A tyrosine on a helix of the bacterial tyrosine recombinase XerC was the most distinctive residue of this site, offering a binder both an aromatic face and a hydroxyl group. The binder was a 75-residue helical minibinder, and each candidate was made from the working design, the best one at that point. All structures and effects described here were predicted by a structural model and, though plausible, remain unverified.

Target sequence: MSADLKKNPIIDSFLTDLLLEKGLSKNTLKAYSNDCYAFTAWLSSKKHELLQVSEKDIENYLKNFHRINLSHSSINRKISSLRHLFNYMTKKKLIKSNPAMNFSGLKNIKPLPKSLSIADVNILINAPDSNTFIGLRDRTMIELMYATGVRISELIDLKYSHIDLNRSLIKVMGKGEKERIIPFGDNALSWLSDYIEYRRKNNLSLNSKDFFISQQGKKISRQAFWYRIKQYLLISNLPMDISPHTLRHAFATHLLNNGADLRSVQMLLGHSDLSTTQIYTHIAKQRLSEMVKEHHPRG

Starting binder: VSEKTRREVEILKQAMLITLDIMVLLEYYKQLNLGDPRAQEFANRLIKILEKIYNELYKEYKRVRRREAREAAAS

Predicted starting complex, target first:
């Protein structure tokens, strides 16, 4: 920031007031000064005046910091600096109301969760090396999660008895022993079949009721699987700041962007319970499978 | 993009992958020892340390990747 831009009587009066009335540390005052003067420099570049700042101007200013991935704490400090400045200006009757009042921390300017593009999702799904047991398991888990929208916790708890390959259905157990039945398409069927065959051929814990297992033959933990996902994201140079929820959201968004019906996507994500109606007939399975094939980027 | 920057990205990426591998192995160790509270506590302590190491590596990785992007835009 140029030293020539650090002459503003309102900001200087505000900082003097903070020093005298609130006794803030030198470091805190310097931070407020830097934040306030950076904002006025930005305003000058947009040909806006400090006395005429709107809530929208503040929103636009703060959006730039989301683009450069500035930390939440840094953004919150800048919001706090601006709120204090405009509160001072309101107290001195230089403006009628504080345009920064509705910015109560990161909630009001929190960046949208980063979503994976369709291309990013395809890269992630293809990242496991399906020539290895762990890679085949991981690929199958990701493919099933993408096709059905289930939670990771539901995926790792899946039992052999919960999968009906002939009807292309899985049963998932939710909160309170509530069951739901979710169809899946031919692509997921193929991967499930390959995983089952690999376990059979290699005698991998064939007596276990758990469907997805670790290399040691035990049920894979949710945290271990999430670490595997992080590894695939990193290897593939994909965004690393996603969560299990944003991954499920990315899958749902892909279905919607390819013309899937909102109600059908909600059913896949467990917003409606198909298991309560006994309408998981061949007809219902076939309609959902056709919708997935035509609208799901991966079939 | 300079050769130094490419090497830095690769080194940090590999360090992060190794750290994640160790955490996966510790989760497997916990699964092998489900009835052993001492084994669970041991693994959880190490996982917490490794998560801190991973987060520090990730901070530096992001810093270097931003520099990489600037160098790519300048060439």
């Amino acid at each position: 920031m140029s030293a020539d831009l650090k002459k503003n009587p309102i900001i200087d009066s505000f900082l003097t007031d903070l020093l005298l009335e609130k006794g803030l540390s030198k470091n805190t005052l310097k931070a407020y000064s830097n934040d306030c003067y950076a904002f006025t420099a930005w305003l000058s570049s947009k040909k806006h005046e400090l006395l005429q700042v709107s809530e929208k101007d503040i929103e636009n200013y703060l959006k730039n910091f989301h683009r450069i991935n500035l930390s939440h704490s840094s953004i919150n400090r800048k919001i706090s600096s601006l709120r204090h400045l405009f509160n001072y200006m309101t107290k001195k009757k230089l403006i009628k109301s504080n345009p920064a009042m509705n910015f109560s921390g990161l909630k009001n300017i929190k960046p949208l969760p980063k979503s994976l593009s369709i291309a990013d999702v395809n890269i992630l799904i293809n990242a496991p090396d399906s020539n290895t047991f762990i890679g085949l398991r991981d690929r199958t888990m990701i493919e099933l999660m993408y096709a059905t929208g289930v939670r990771i916790s539901e995926l790792i708890d899946l039992k052999y008895s919960h999968i009906d390959l002939n009807r292309s259905l899985i049963k998932v157990m939710g909160k309170g022993e509530k069951e739901r039945i979710i169809p899946f398409g031919d692509n997921a069927l193929s991967w499930l079949s390959d995983y089952i065959e690999y376990r059979r051929k290699n005698n991998l814990s064939l007596n276990s009721k758990d469907f997805f297992i670790s290399q040691q033959g035990k049920k894979i933990s949710r945290q271990a699987f999430w670490y595997r996902i992080k590894q695939y994201l990193l290897i593939s140079n994909l965004p690393m700041d996603i969560s299990p929820h944003t991954l499920r959201h990315a899958f749902a968004t892909h279905l919607l962007n390819n013309g899937a019906d909102l109600r059908s996507v909600q059913m896949l994500l467990g917003h409606s319970d198909l298991s309560t109606t006994q309408i998981y007939t061949h007809i219902a399975k076939q309609r959902l499978s056709e919708m997935v094939k035509e609208h799901h980027p991966r079939g | 993009v300079s050769e130094k920057t490419r090497r830095e990205v690769e080194i940090l990426k590999q360090a992060m992958l190794i750290t994640l591998d160790i955490m996966v192995l510790l989760e497997y160790y916990k699964q092998l020892n489900l009835g052993d509270p001492r084994a669970q506590e041991f693994a959880n302590r190490l996982i917490k340390i490794l998560e801190k190491i991973y987060n520090e590596l990730y901070k530096e990785y992001k810093r270097v990747r931003r520099r990489e992007a600037r160098e790519a835009a300048a060439s």

That tyrosine was target Tyr227, and the binder faced the site with its first and second helices.

## Candidate 1: Glu51Val

Binder Glu51, on the second helix, hydrogen-bonded to target Tyr227. When Glu51Val was introduced, predicted binding declined sharply. The variant could not be placed reliably on the target. Valine's side chain cannot accept a hydrogen bond, so the tyrosine probably lost an important partner.

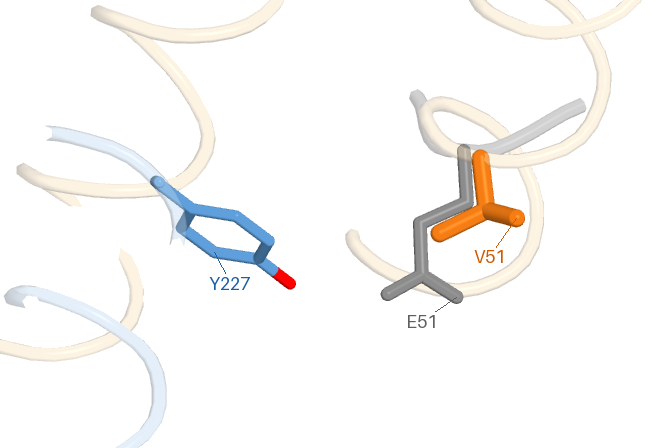
Glu51Val beside target Tyr227, with the old side chain gray, the new one orange and the target blue. Only one of the repeated predictions is pictured each time, with dashes for its possible hydrogen bonds; the text counts only contacts that most of the models share.

## Candidate 2: Arg65His

Binder Arg65, on the second helix, only grazed target Asn237. Against the working design, Arg65His was predicted to make a poorer binder. Histidine found no lasting contact, perhaps for lack of reach, though so faint an original contact explained little.

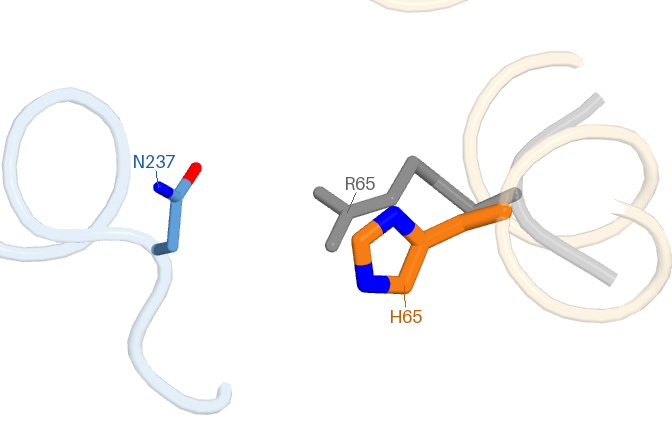
Arg65His with target Asn237.

## Candidate 3: Asp21Phe

Asp21Phe replaced a first-helix aspartate that hydrogen-bonded to target Gln231. The predicted outcome was a steep decline in binding. No dependable arrangement of the complex emerged. The bulky ring could not keep the bond and may also have crowded this polar spot.

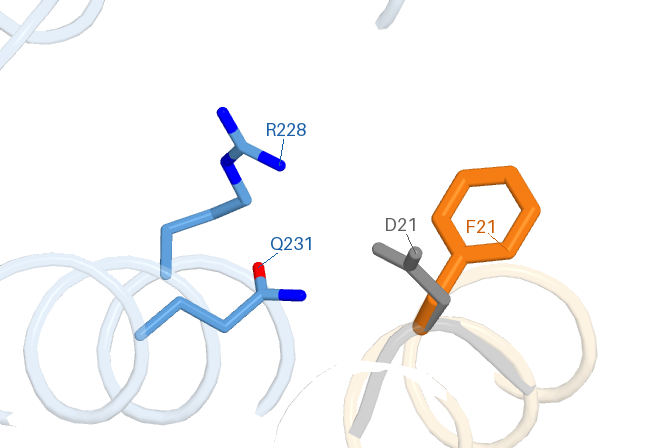
Asp21Phe, overlaid on the earlier pose, with target Arg228 and Gln231.

## Candidate 4: Val24Ile

Binder Val24, on the first helix, rested against target Tyr227. The verdict on Val24Ile was better predicted binding, and it became the working design. Isoleucine kept the tyrosine contact and also reached target Ala224 and Arg228, while binder Arg65 gained a hydrogen bond to target Asn237. The extra carbon probably filled spare room while keeping the contact nonpolar.

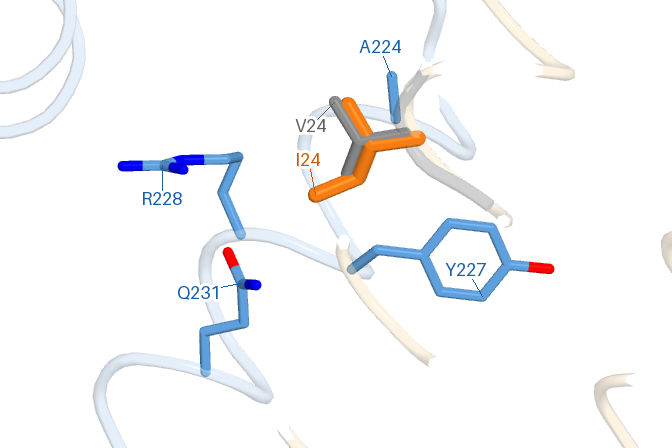
Val24Ile with target Ala224, Tyr227, Arg228 and Gln231.

## Candidate 5: Met16Ala

Binder Met16, on the first helix, lay against target Leu234. Following Met16Ala, the complex was predicted to be much less stable, and its geometry became uncertain. Alanine suits a helix well, but its methyl group was probably too small to cover the leucine.

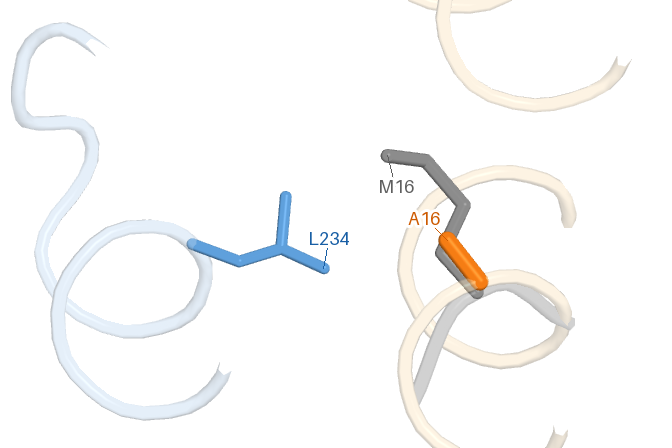
Met16Ala, overlaid on the earlier pose, with target Leu234.

## Candidate 6: Gln31Glu

Binder Gln31, on the first helix, hydrogen-bonded to the backbone of Lys219 in a target loop. In the computational screen, Gln31Glu was predicted to weaken binding greatly. Glutamate instead bonded to target Ser214 and the Ser221 backbone and touched Lys218, while binder Arg65 lost its bond to target Asn237. Glutamine's side chain can donate hydrogen bonds, whereas charged glutamate only accepts them, which may have forced a less favorable fit despite the new bonds.

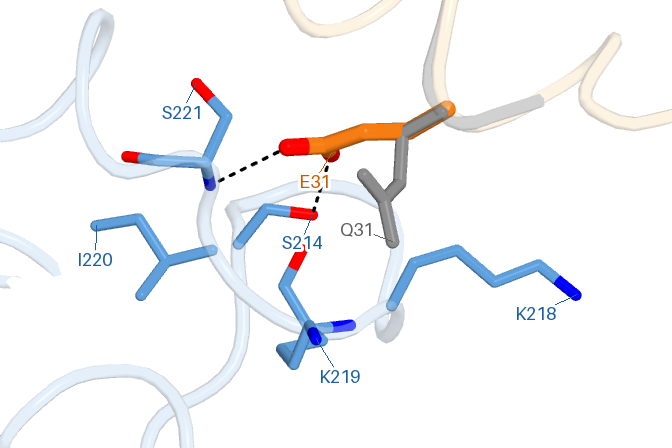
Gln31Glu, with the old binder overlaid on the new pose, near target Ser214, Lys218, Lys219 and Ser221.

## Candidate 7: Tyr61Arg

Binder Tyr61 leaned on target Leu234 from the second helix. When Tyr61Arg was introduced, predicted binding fell steeply. The binder had no trustworthy placement. A flexible, charged side chain was presumably a poor substitute for a ring beside the nonpolar leucine.

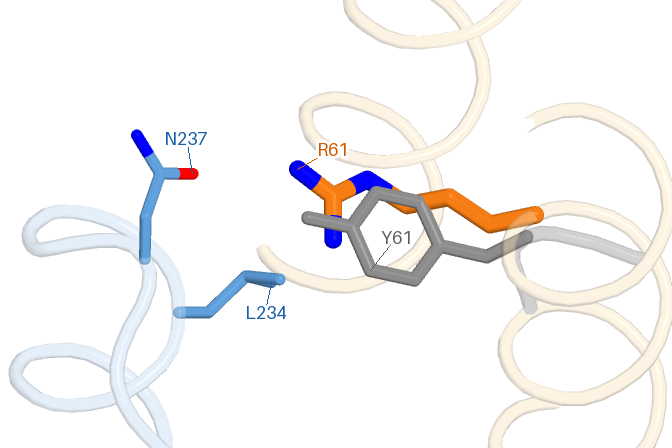
Tyr61Arg, overlaid on the earlier pose, with target Leu234 and Asn237.

## Candidate 8: Met16Gln

Met16Gln again altered the binder methionine touching target Leu234. Against the working design, it was predicted to make a far poorer binder, with no clear binding arrangement. Glutamine is about as long as methionine but polar. Taken with alanine, it suggested that this position needed both size and hydrophobicity.

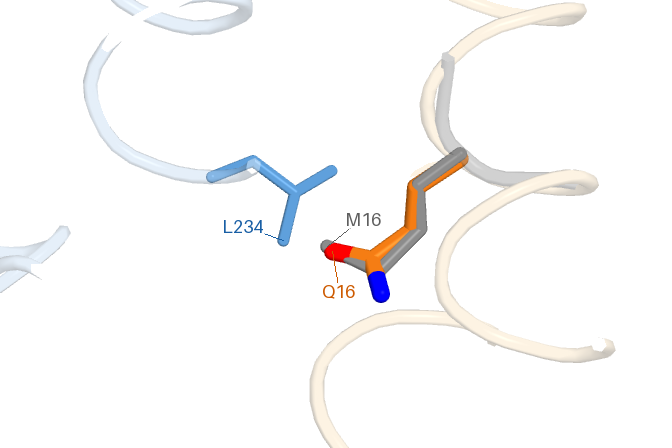
Met16Gln, overlaid on the earlier pose, with target Leu234.

## Candidate 9: Leu32Phe

Leu32Phe replaced a first-helix leucine that touched Gln216 in a target loop. The predicted outcome was essentially no change in binding, and leucine stayed. Phenylalanine made no persistent contact, suggesting that the original one contributed little.

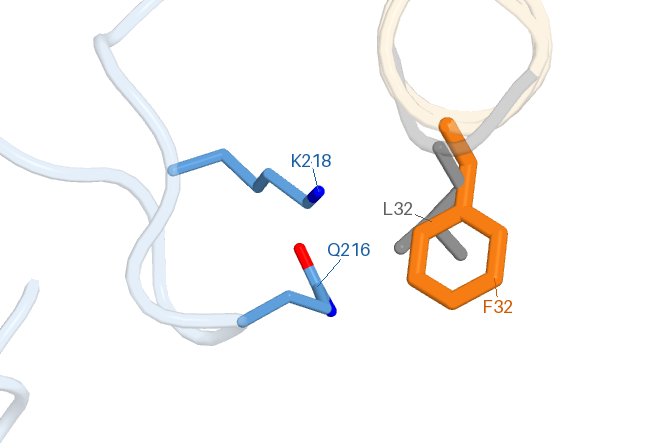
Leu32Phe with target Gln216 and Lys218.

## Candidate 10: Gln31Leu

Gln31Leu removed the binder amide that bonded to the backbone of target Lys219. This variant was expected to bind much worse. Leucine settled against target Ser221, the binder shifted, and binder Glu27 lost its hydrogen bond to that serine. Like glutamate, leucine lacks a side-chain donor, which again suggested that an amide suited this loop.

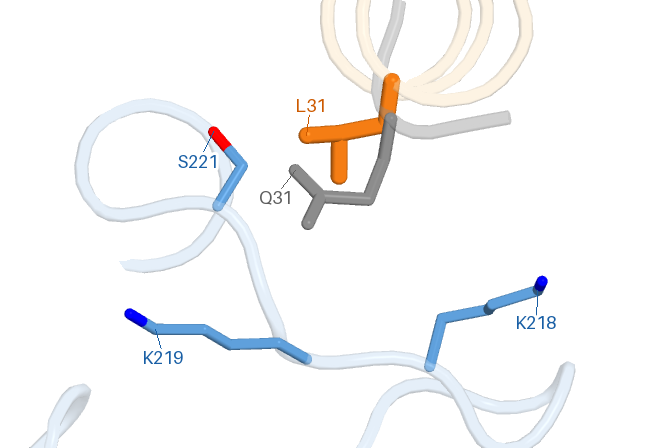
Gln31Leu with target Lys218, Lys219 and Ser221.

## Candidate 11: Leu17Gln

Binder Leu17, on the first helix, nestled against target Gln231, Leu234 and Ile235, with a backbone hydrogen bond to Gln231. Following Leu17Gln, the modelled complex was far less stable, and the binder's position was unresolved. Burying an amide against leucine and isoleucine would probably cost it its water without supplying enough polar partners.

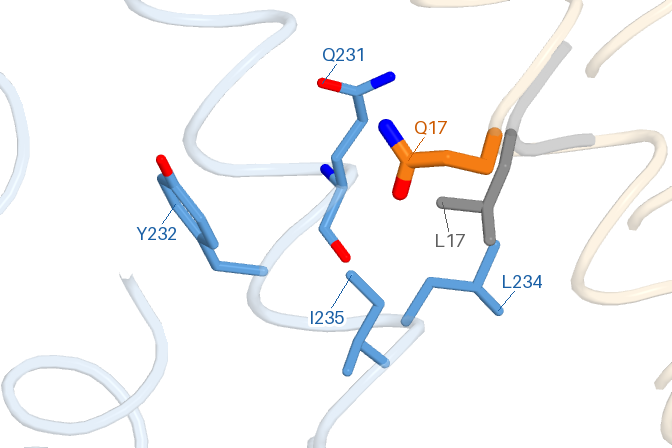
Leu17Gln, overlaid on the earlier pose, with target Gln231, Leu234 and Ile235.

## Candidate 12: Arg65Thr

Binder Arg65 now hydrogen-bonded to target Asn237. In the screen, Arg65Thr was predicted to weaken binding. Threonine, like histidine earlier, held no stable contact, so arginine's length may have helped it span the gap.

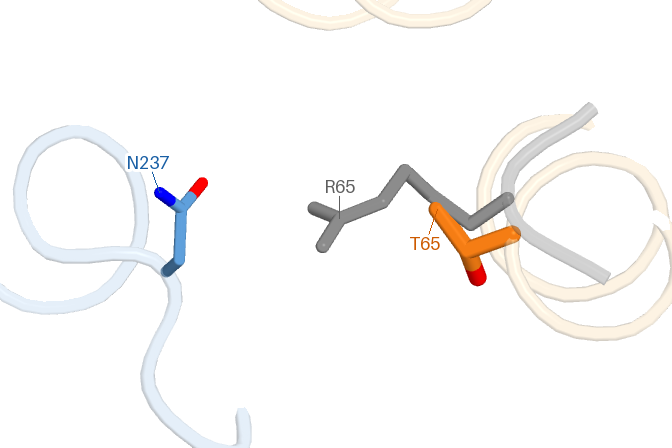
Arg65Thr with target Asn237.

## Candidate 13: Tyr28Asp

Binder Tyr28, on the first helix, sat against Ser214 in a target loop. When Tyr28Asp was introduced, predicted binding improved, and the change joined Val24Ile in the working design. Aspartate touched target Gln216, and binder Gln31 came to rest against target Ser221. A small, charged residue may have suited this polar loop better than a large ring, although the contacts alone did not settle why.

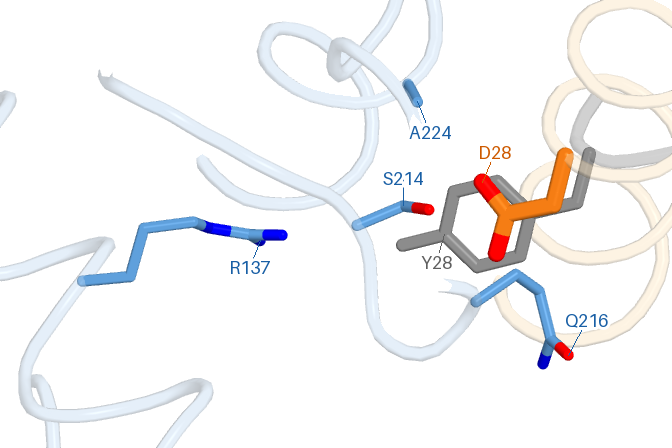
Tyr28Asp with target Arg137, Ser214, Gln216 and Ala224.

## Candidate 14: Leu20Asn

Binder Leu20, on the first helix, fitted among target Tyr227, Lys230 and Gln231. Against the working design, Leu20Asn was predicted to make a much poorer binder. Asparagine still touched Tyr227 and Gln231 and bonded to the Tyr227 backbone, but lost Lys230. The new bond apparently could not replace nonpolar packing against the ring and the lysine's carbon chain.

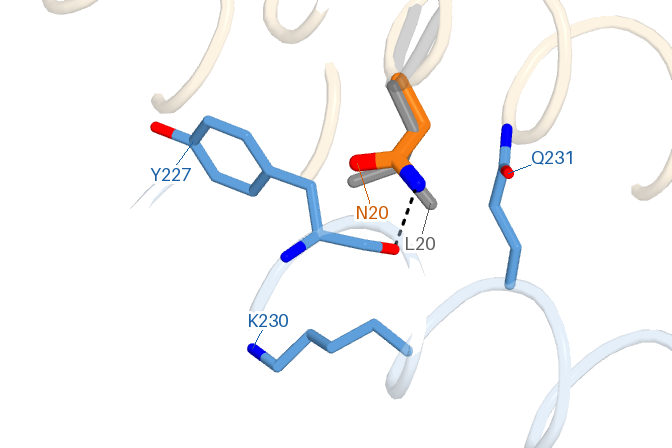
Leu20Asn with target Tyr227, Lys230 and Gln231.

## Candidate 15: Ile24Glu

Ile24Glu replaced the binder isoleucine then touching target Tyr227 and Arg228. The predicted outcome was a large loss of binding. Glutamate touched target Ala224, and both it and binder Asp21 formed salt bridges with target Arg228. However, its contact with Tyr227 vanished, as did the backbone bond between binder Leu17 and target Gln231. Covering the tyrosine, as valine and isoleucine both did, seemed to matter more than pairing charges.

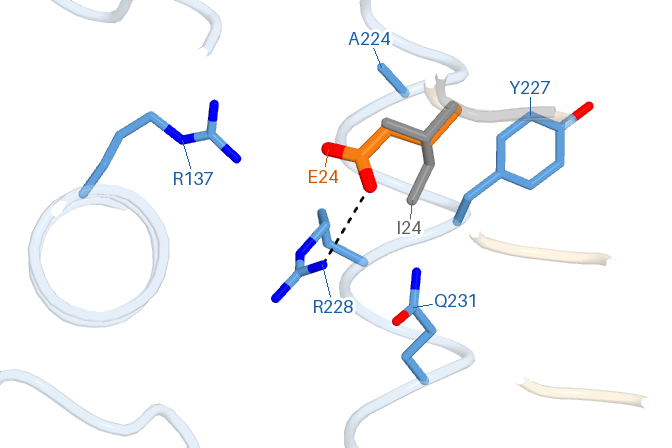
Ile24Glu with target Ala224, Tyr227, Arg228 and Gln231.

## Candidate 16: Tyr58Asn

Binder Tyr58, on the second helix, touched target Met240 and Asp241 and hydrogen-bonded to the latter. The Tyr58Asn variant was expected to bind about equally well, and tyrosine stayed. Asparagine had no consistent contact, so these loop interactions were probably dispensable.

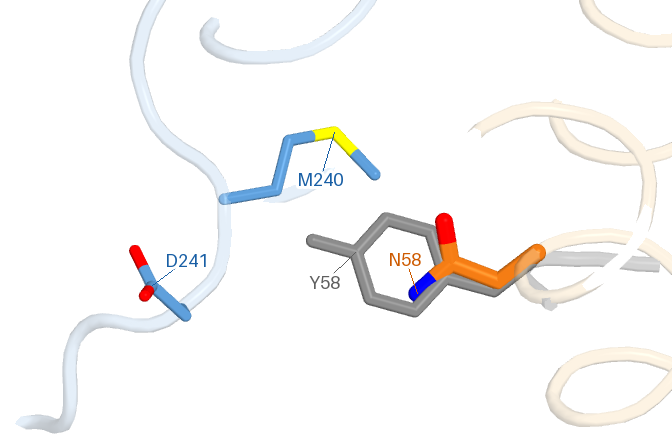
Tyr58Asn with target Met240 and Asp241.

## Candidate 17: Glu27Gly

Binder Glu27, on the first helix, hydrogen-bonded to target Ser221 and lay along Gln223, Ala224 and Tyr227. Following Glu27Gly, the complex was predicted to be less stable. Glycine kept none of those contacts. Binder Gln31 left target Ser221, touching Lys218 and bonding to Ser214 and the Lys219 backbone. Binder Leu32 lost its contact with target Lys218, and binder Arg65 its bond to target Asn237. Both the missing side chain and glycine's tendency to loosen helices may have contributed.

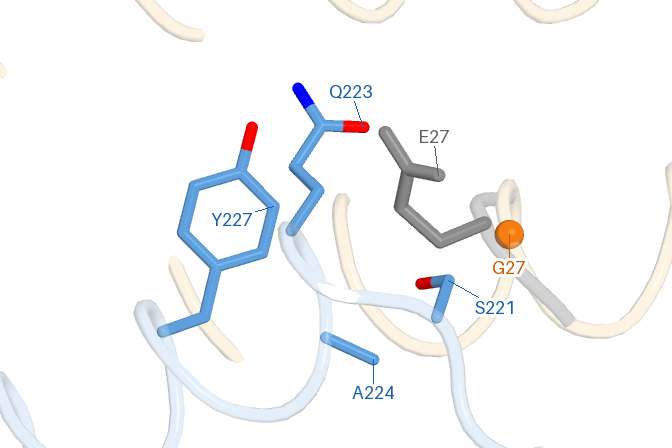
Glu27Gly with target Ser221, Gln223, Ala224 and Tyr227.

## What the predictions favored

The best design carried Val24Ile + Tyr28Asp. It was predicted to bind far better than the start, through a confidently modelled interface.

Final binder: VSEKTRREVEILKQAMLITLDIMILLEDYKQLNLGDPRAQEFANRLIKILEKIYNELYKEYKRVRRREAREAAAS

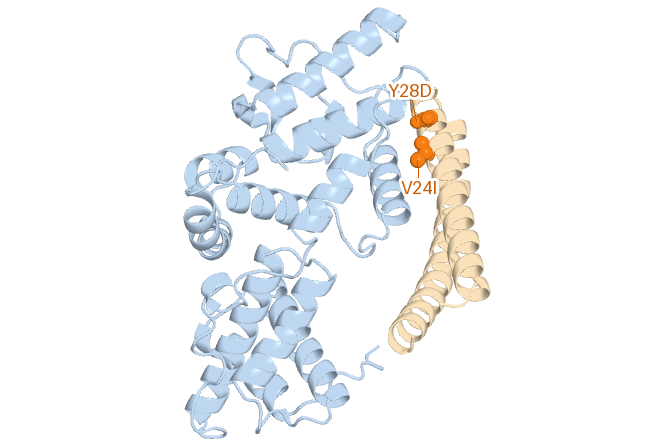
The final complex, with the target pale blue, the binder pale orange and the changed side chains, Ile24 and Asp28, as orange spheres.

The predictions favored nonpolar cover along the target helix from Tyr227 to Ile235. On the binder, that meant leucine at 20 and isoleucine at 24 against target Tyr227, and Met16, Leu17 and the ring of Tyr61 around target Leu234.

Around this core, they favored specific polar partners: binder Glu51 for target Tyr227, Asp21 for target Gln231, Glu27 for target Ser221 and the long Arg65 for target Asn237. Facing the target loop from Ser214 to Ser221, they preferred glutamine at binder position 31 and aspartate over tyrosine at 28. Binder positions 32 and 58 each tolerated the one replacement tried.

The predictions argued against shrinking the core side chains or making them polar, even in exchange for a new hydrogen bond or salt bridge, and against putting hydrophobic residues in place of the binder's polar ones at 21, 31 and 51.